Tuning a minibinder against MobC

The target is the bacterial mobilisation protein MobC from Alistipes, or possibly one domain of it.

Target sequence: MKKNPKGGRPPKSASEKLKERLTVKMAAADYYALRGKARAAGLTWAEYARTALSRSVVRQRLTAEQMTLLRQLAGMANNLNQLARKANSAGYVQAAAECTALIEKIDTLIDQINE

Starting binder: MKKFSEIYEEMKKELDELESLFKEVKEVGDDIEKKIELKVKMLEVAAKIVSNYADLYLVLLSATGPSEEAKKKVESIYEAGKKDKKELAELLKQ

The two are predicted to dock like this:
Amino acid sequence: MKKNPKGGRPPKSASEKLKERLTVKMAAADYYALRGKARAAGLTWAEYARTALSRSVVRQRLTAEQMTLLRQLAGMANNLNQLARKANSAGYVQAAAECTALIEKIDTLIDQINE
Amino acid sequence: MKKFSEIYEEMKKELDELESLFKEVKEVGDDIEKKIELKVKMLEVAAKIVSNYADLYLVLLSATGPSEEAKKKVESIYEAGKKDKKELAELLKQ
């Protein structure tokens, strides 16, 4: 009868270890508000802080994707301007006017997103 | 398929929806989960706008007849729309 001693538990990867530390000061009111949020979520303060910081990185990524959206909208506005000129030259005056209205709306959105 | 005016009305509504979502993002304050939700919705609406933009150009091109310049423009719009759709799909996979 043989038995192969089963190995121990798998070790944590280097990416799972908590090796880095961040220290911050904050106003007491902000501290107690965040502490209340951690308690409501059923998390330790450290767990809550790590989660909140990770979501801040996600928000920055979504902001970068907003800049991509801005570039796409600007490209569409330029292409619609060329399309409006073709439509007008071909006698499709209503379609040209509608393209112009879309361009104005896109430009307004670009201005709002850039604020 | 869809007529130019139908695509125009759809795009107008989608641009209005995008504007409304942007105003909501400004109003949300510090609710990070709600802000992420709203920004994902904005990108979903943007994908619809890109799709309708490509359709708008195709409908007008079919009405005005092909030319070498128009062919190049159609190809450019399709490639831009494909790229935009791919980029949005990657964002929605979060």

Every structure and binding outcome here is computed, and none is measured.

After F4K, E19Y and D84N, does the binder bind the target more or less avidly?

Prediction: Less avidly, it seems. The mutations swap an aromatic for a charge and an acid for an aromatic in helix 1, and neutralise an acid in helix 3. Neither binder settles into a reliable position, so contacts cannot explain the drop. The start remains the reference, meaning the best design so far.

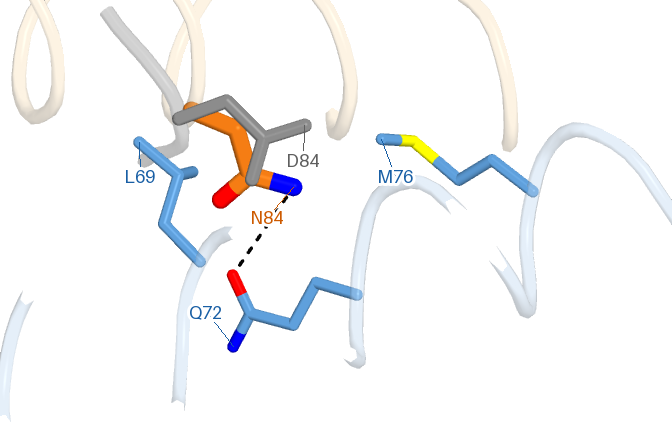
D84N near target L69, Q72 and M76, with the old side chain gray, the new one orange and target residues blue. Only one of the repeated predictions is pictured each time, with dashes for its possible hydrogen bonds; the text goes by what most predictions agree on, which may be fewer bonds.

Could F4I and L18I give the binder a tighter hold?

Prediction: No, a looser hold. Both put a beta-branched side chain in helix 1, but the placement is still too uncertain to say why that hurts. Neither is kept.

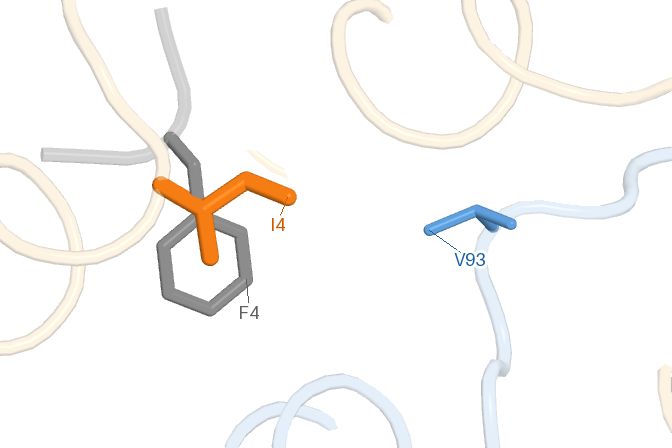
F4I near target V93, with the old binder overlaid on the new pose.

How does a design with I32E, G81A and A89K fare against the reference?

Prediction: It fares better, and becomes the reference. Neither E32 in binder helix 2 nor A81 and K89 in helix 3 touch the target consistently. The benefit may be indirect, since alanine supports a helix better than glycine does, but no single mutation can be credited.

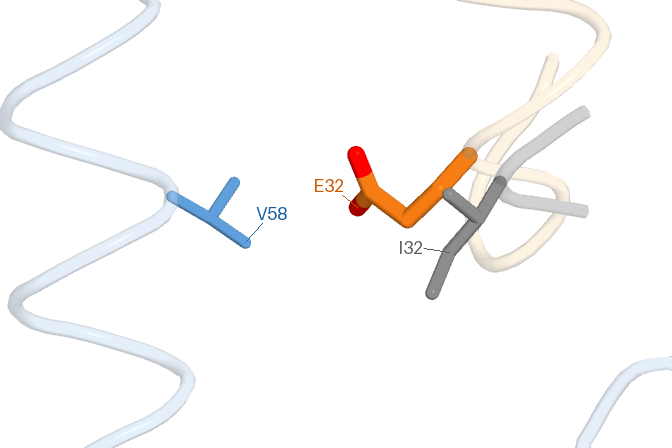
I32E near target V58, with the old binder overlaid on the new pose.

Do A70S and V74A make binding more or less avid?

Prediction: More avid, it seems, and both are kept. Neither helix 3 position had a steady contact, and now S70 only grazes target K86. Elsewhere, the binder's A63 backbone hydrogen-bonds to target Y92, its T64 meets target A90, and its K73 hydrogen-bonds to target Q82. The pair may help this end of the binder settle.

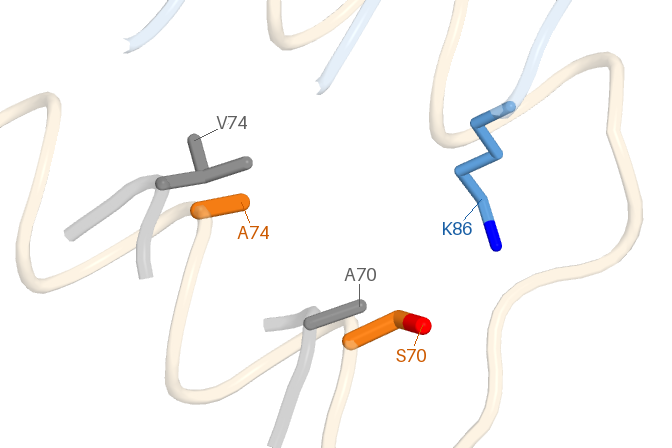
A70S and V74A beside target K86.

Could Y8F tighten the hold?

Prediction: No, a much looser hold, so Y8 stays. Either ring rests against target E98 and L102 from helix 1, while binder L60 loses touch with target Y92. The hydroxyl may suit the polar surroundings of E98, but the contacts do not explain so large a drop.

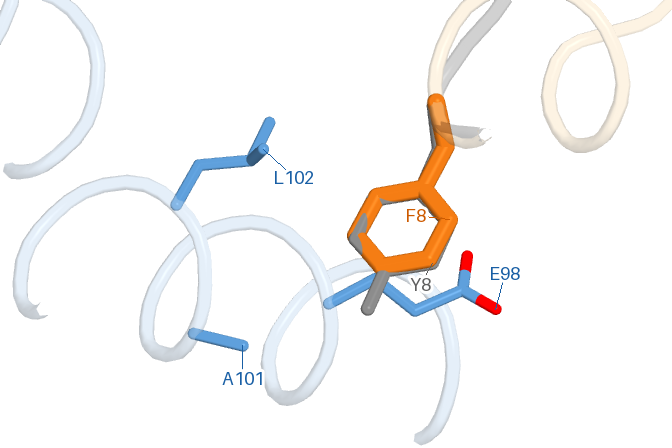
Y8F with target E98, A101 and L102.

How does the L60I design compare with the reference?

Prediction: It fares better, and is carried forward. In helix 2, leucine reached target L83, A87, Y92 and A95, whereas isoleucine keeps only L83 and A87. Binder F4, K12 and F22 gain contacts with target C99, K105 and L69 respectively, although binder E19 loses its salt bridge to target K105 and F22 leaves target Q112. The new shape may let helix 1 seat more favorably.

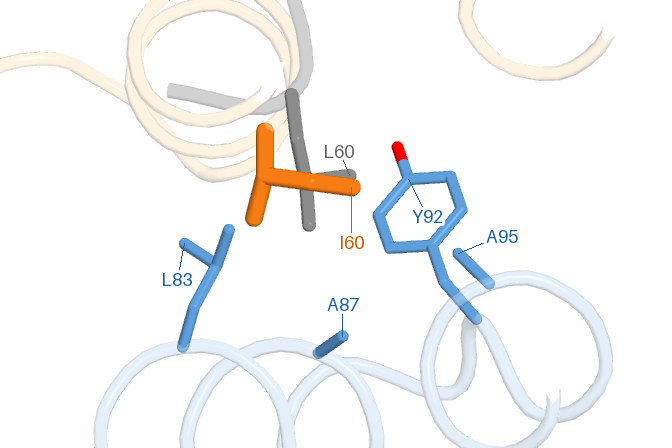
L60I with target L83, A87, Y92 and A95.

After F22R, is binding more or less avid?

Prediction: Far less avid, it seems, and the mutation is dropped. F22 in helix 1 lies against target L69, L109 and I113, and with arginine the binder has no dependable placement. A charge is probably a poor match for this greasy patch.

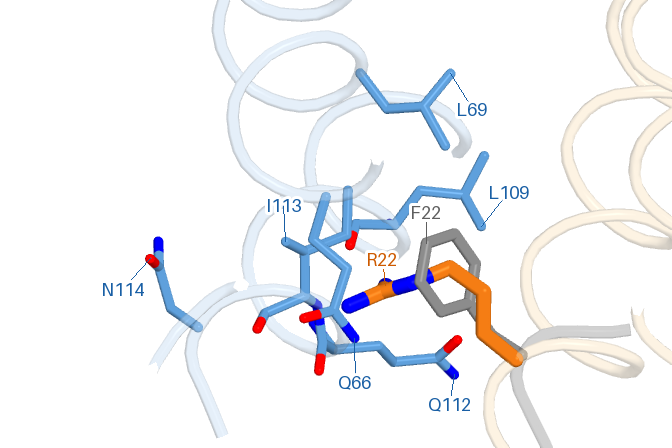
F22R overlaid on the reference pose, with target L69, L109, Q112 and I113.

Could Y53F give a firmer grip?

Prediction: No, the grip stays similar, and the reference stands. The helix 2 ring still covers target M76, N79 and L80 but gives up its hydrogen bond to N79, while binder T64 picks up target K86. The ring appears to matter more than the hydroxyl.

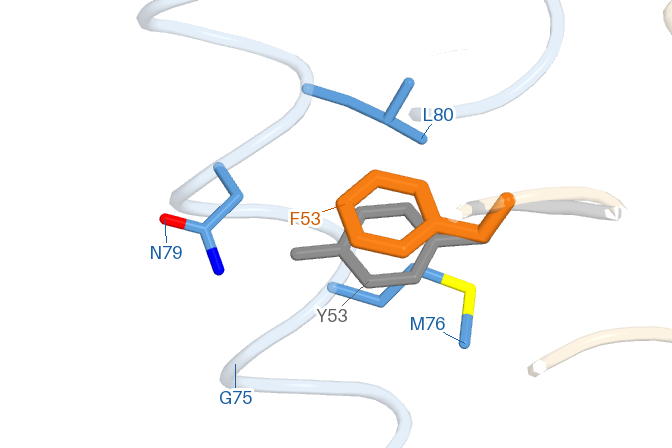
Y53F with target M76, N79 and L80.

How does the V50F design fare?

Prediction: It fares worse, and is set aside. Valine in helix 2 only brushed target Q72 and M76, and phenylalanine presses against both. Binder L18 gains target L69, but binder L43 loses target E65, and binder E87 loses its hydrogen bond to target Q72. The extra bulk may push neighboring contacts apart.

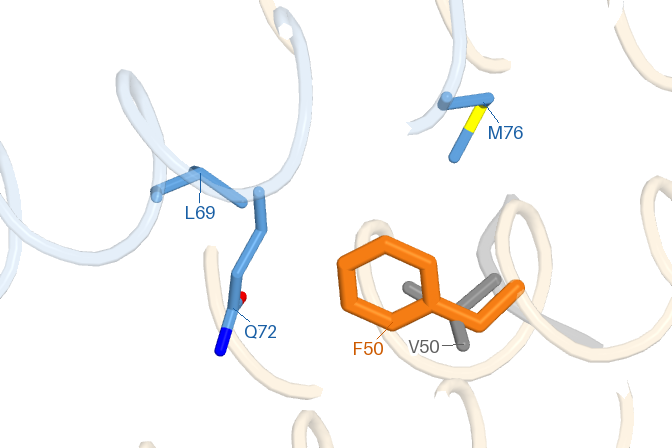
V50F with target L69, Q72 and M76.

With K39D and I60M, does the binder bind more or less avidly?

Prediction: Much less avidly, it seems, so neither helix 2 mutation is kept. K39 lay against target E65, a natural charge match, whereas D39 touches target L62 and hydrogen-bonds to Q66. M60 adds target A95 to L83 and A87. Binder F22, D84 and E87 lose contacts with target L69, Q72 and T68 respectively. Charge reversal may shift the binder, but the mutations' effects cannot be separated.

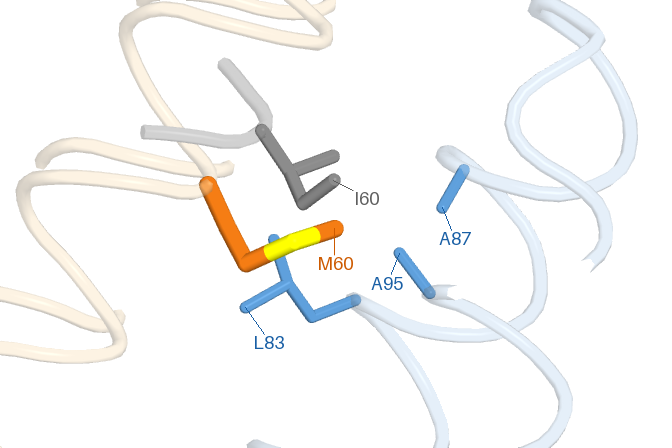
I60M with target L83, A87 and A95.

Could T64I, K73L and L88S strengthen the hold?

Prediction: No, a far looser hold, and the reference stands. T64 in binder helix 2 touched target A90 and Y92. In helix 3, K73 hydrogen-bonded to target N79 and Q82, and L88 leaned on target Q72. With all three changed in polarity, no convincing pose remains, and any of them could be responsible.

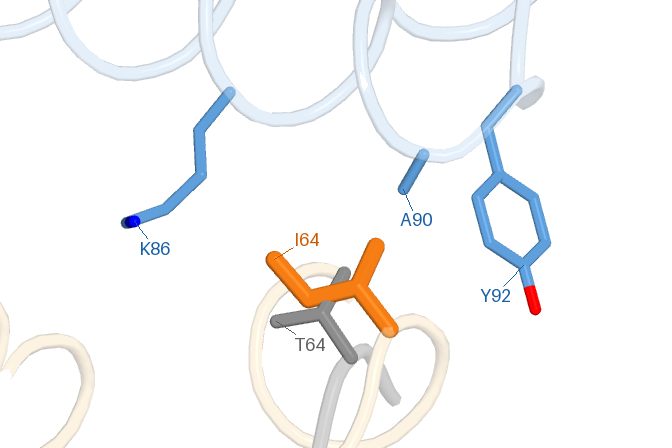
T64I with target K86, A90 and Y92.

How does L15Y fare against the reference?

Prediction: It fares far worse, so L15 stays. This helix 1 leucine nestles against target K105, I106 and L109, and tyrosine leaves the binder's position uncertain. A large ring with a polar tip probably does not fit there.

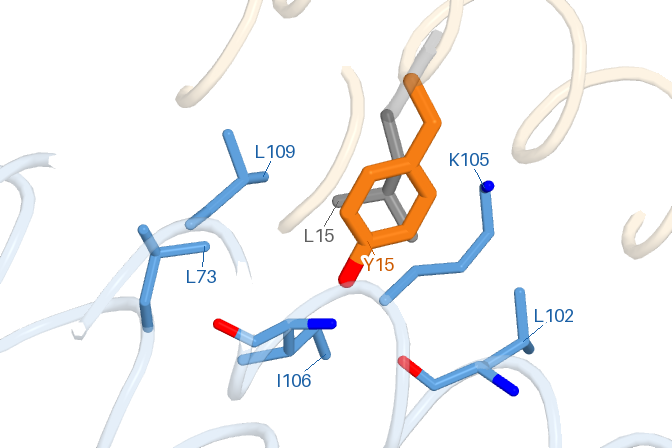
L15Y overlaid on the reference pose, with target L102, K105, I106 and L109.

After F22L and K73D, is binding more or less avid?

Prediction: Apparently neither; binding looks unchanged, and the reference stands. Binder L22 keeps target I113 but loses L69 and L109. Binder D73 only skims target K86, without lysine's hydrogen bonds. Target K105 loses binder K12 and regains its salt bridge with binder E19. Set beside F22R, this suggests that position 22 needs hydrophobic character more than a ring.

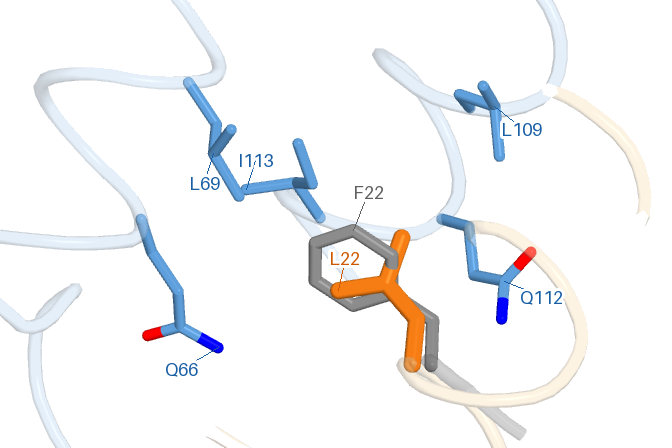
F22L with target L69, L109, Q112 and I113.

Could L91H give a tighter hold?

Prediction: No, a much looser one, and it is dropped. Leucine in helix 3 lay along target E65 and T68, while histidine sits by A64 and E65. Some contacts form elsewhere, but the salt bridge from binder K26 to target E115 goes, as does the backbone hydrogen bond between binder D84 and target Q72. The polar ring may unseat this end of the interface.

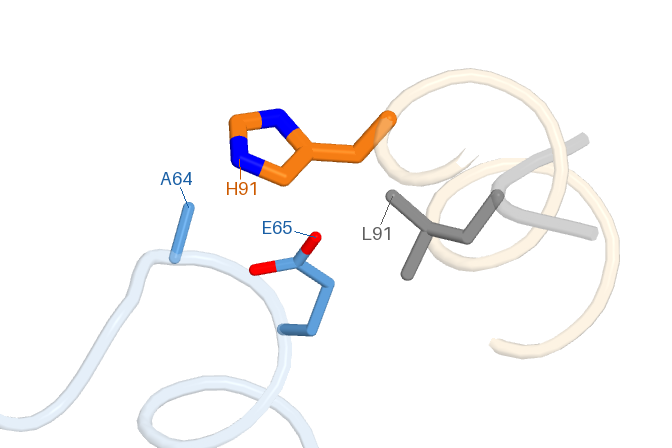
L91H beside target A64 and E65, with the old binder overlaid on the new pose.

How does a design with M11L, K12E and L56Q fare?

Prediction: It fares far worse, and none is kept. In helix 1, M11 touched target L102 and K12 touched target K105, while L56 in helix 2 lightly met target L80, L83 and L102. The new design has no trustworthy pose. A polar glutamine beside those leucines is a plausible cause, though it is not tested alone.

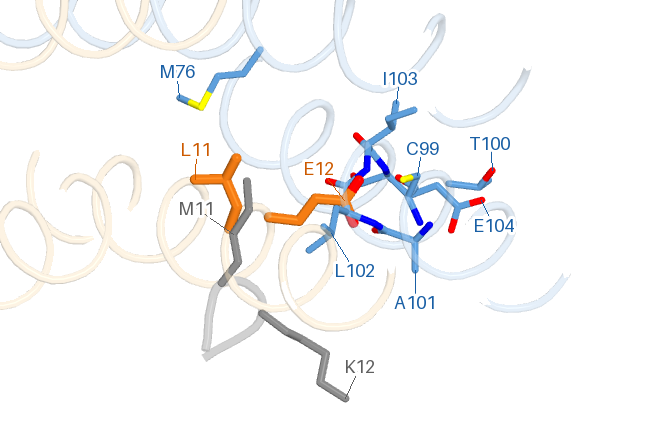
M11L and K12E overlaid on the reference pose, with target M76, C99 and L102.

Do K35A, I60F and D84K make binding more or less avid?

Prediction: Far less avid, it seems, so the reference stands. In helix 2, A35 removes a positive charge near target R59, but binder K39 now approaches R59 instead, and F60 adds target K86 to L83 and A87. In helix 3, K84 still touches target Q72 but loses the backbone hydrogen bond. Binder E87 also loses its salt bridge to target R71. The interface seems to shift, with no single mutation clearly to blame.

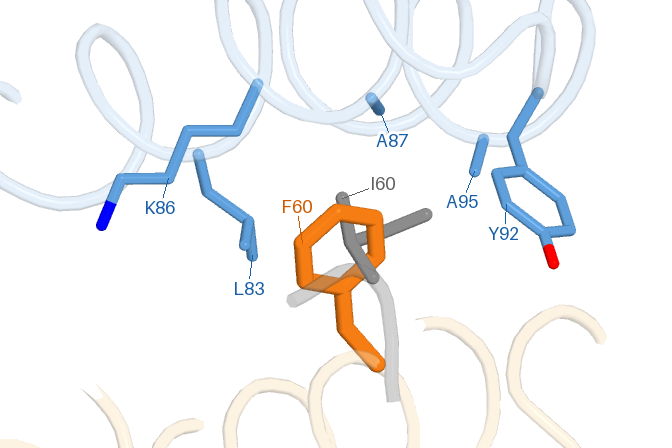
I60F with target L83, K86 and A87.

Could Y57A tighten the hold?

Prediction: Yes, a tighter hold, making this the reference. The helix 2 tyrosine rested on target L83, which alanine scarcely reaches. Binder L61 now meets L83 and binder T64 meets target K86, although binder L91 loses target E65. Removing the ring may let the helix sit closer.

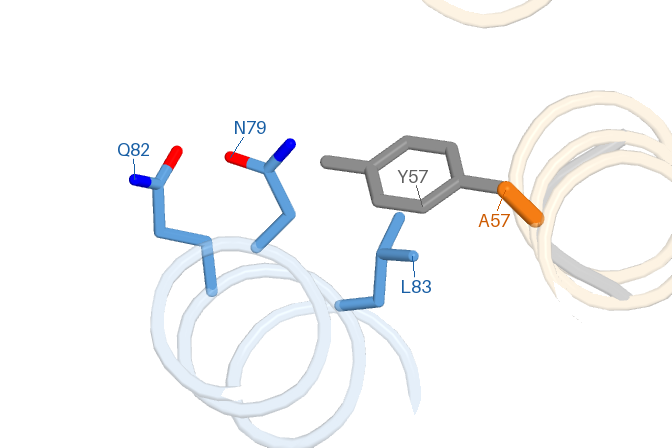
Y57A with target N79, Q82 and L83.

How does the K12D design compare with the reference?

Prediction: It fares about equally, and K12 stays. Lysine in helix 1 lay against target K105, and aspartate forms a salt bridge with it. The pairing brings no clear gain, perhaps because water competes for these charges.

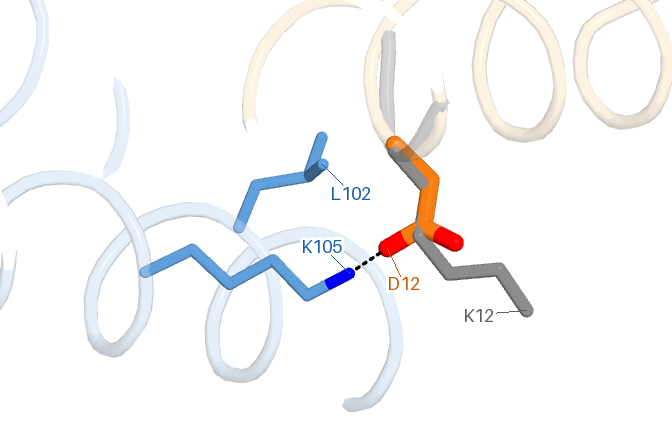
K12D with target L102 and K105.

The best design overall carries I32E, Y57A, L60I, A70S, V74A, G81A and A89K. It is predicted to fare far better than the start, with a confidently modelled interface.

Final binder: MKKFSEIYEEMKKELDELESLFKEVKEVGDDEEKKIELKVKMLEVAAKIVSNYADLALVILSATGPSEESKKKAESIYEAAKKDKKELKELLKQ

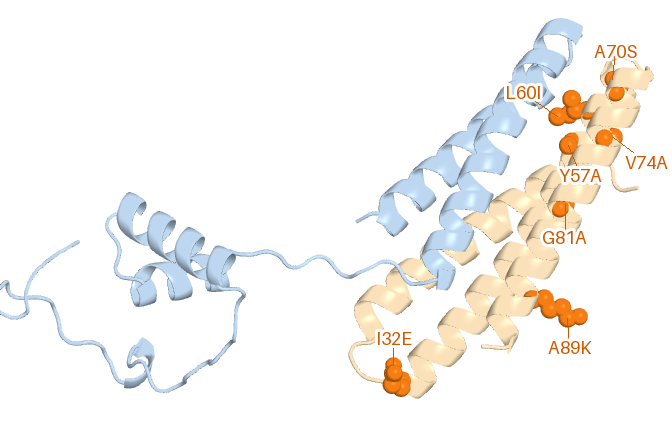
The final complex, with the target pale blue, the binder pale orange and side chains that differ from the start as orange spheres.

The predictions favor a hydrophobic face on binder helix 1. F4, Y8 and M11 cover the target from A95 to L102, with tyrosine preferred at 8. Leucine at 15 fits target I106 and L109, and a greasy side chain at 22 meets target I113. Along the edge, binder D16 and K26 pair with target K105 and E115, while position 12 tolerates either charge.

In helix 2, they favor a ring at 53 over target M76 and L80, modest side chains at 50 and 57, and isoleucine at 60 against target L83. Binder L61, A63 and T64 extend the contact to target K86, A90 and Y92. In helix 3, the model places D84, E87 and L88 around target R71 and Q72, and prefers leucine to histidine at 91, against target T68.

The predictions argue against arginine at 22, large rings at 15, 50 and 57, and assuming that an added contact will improve the fit.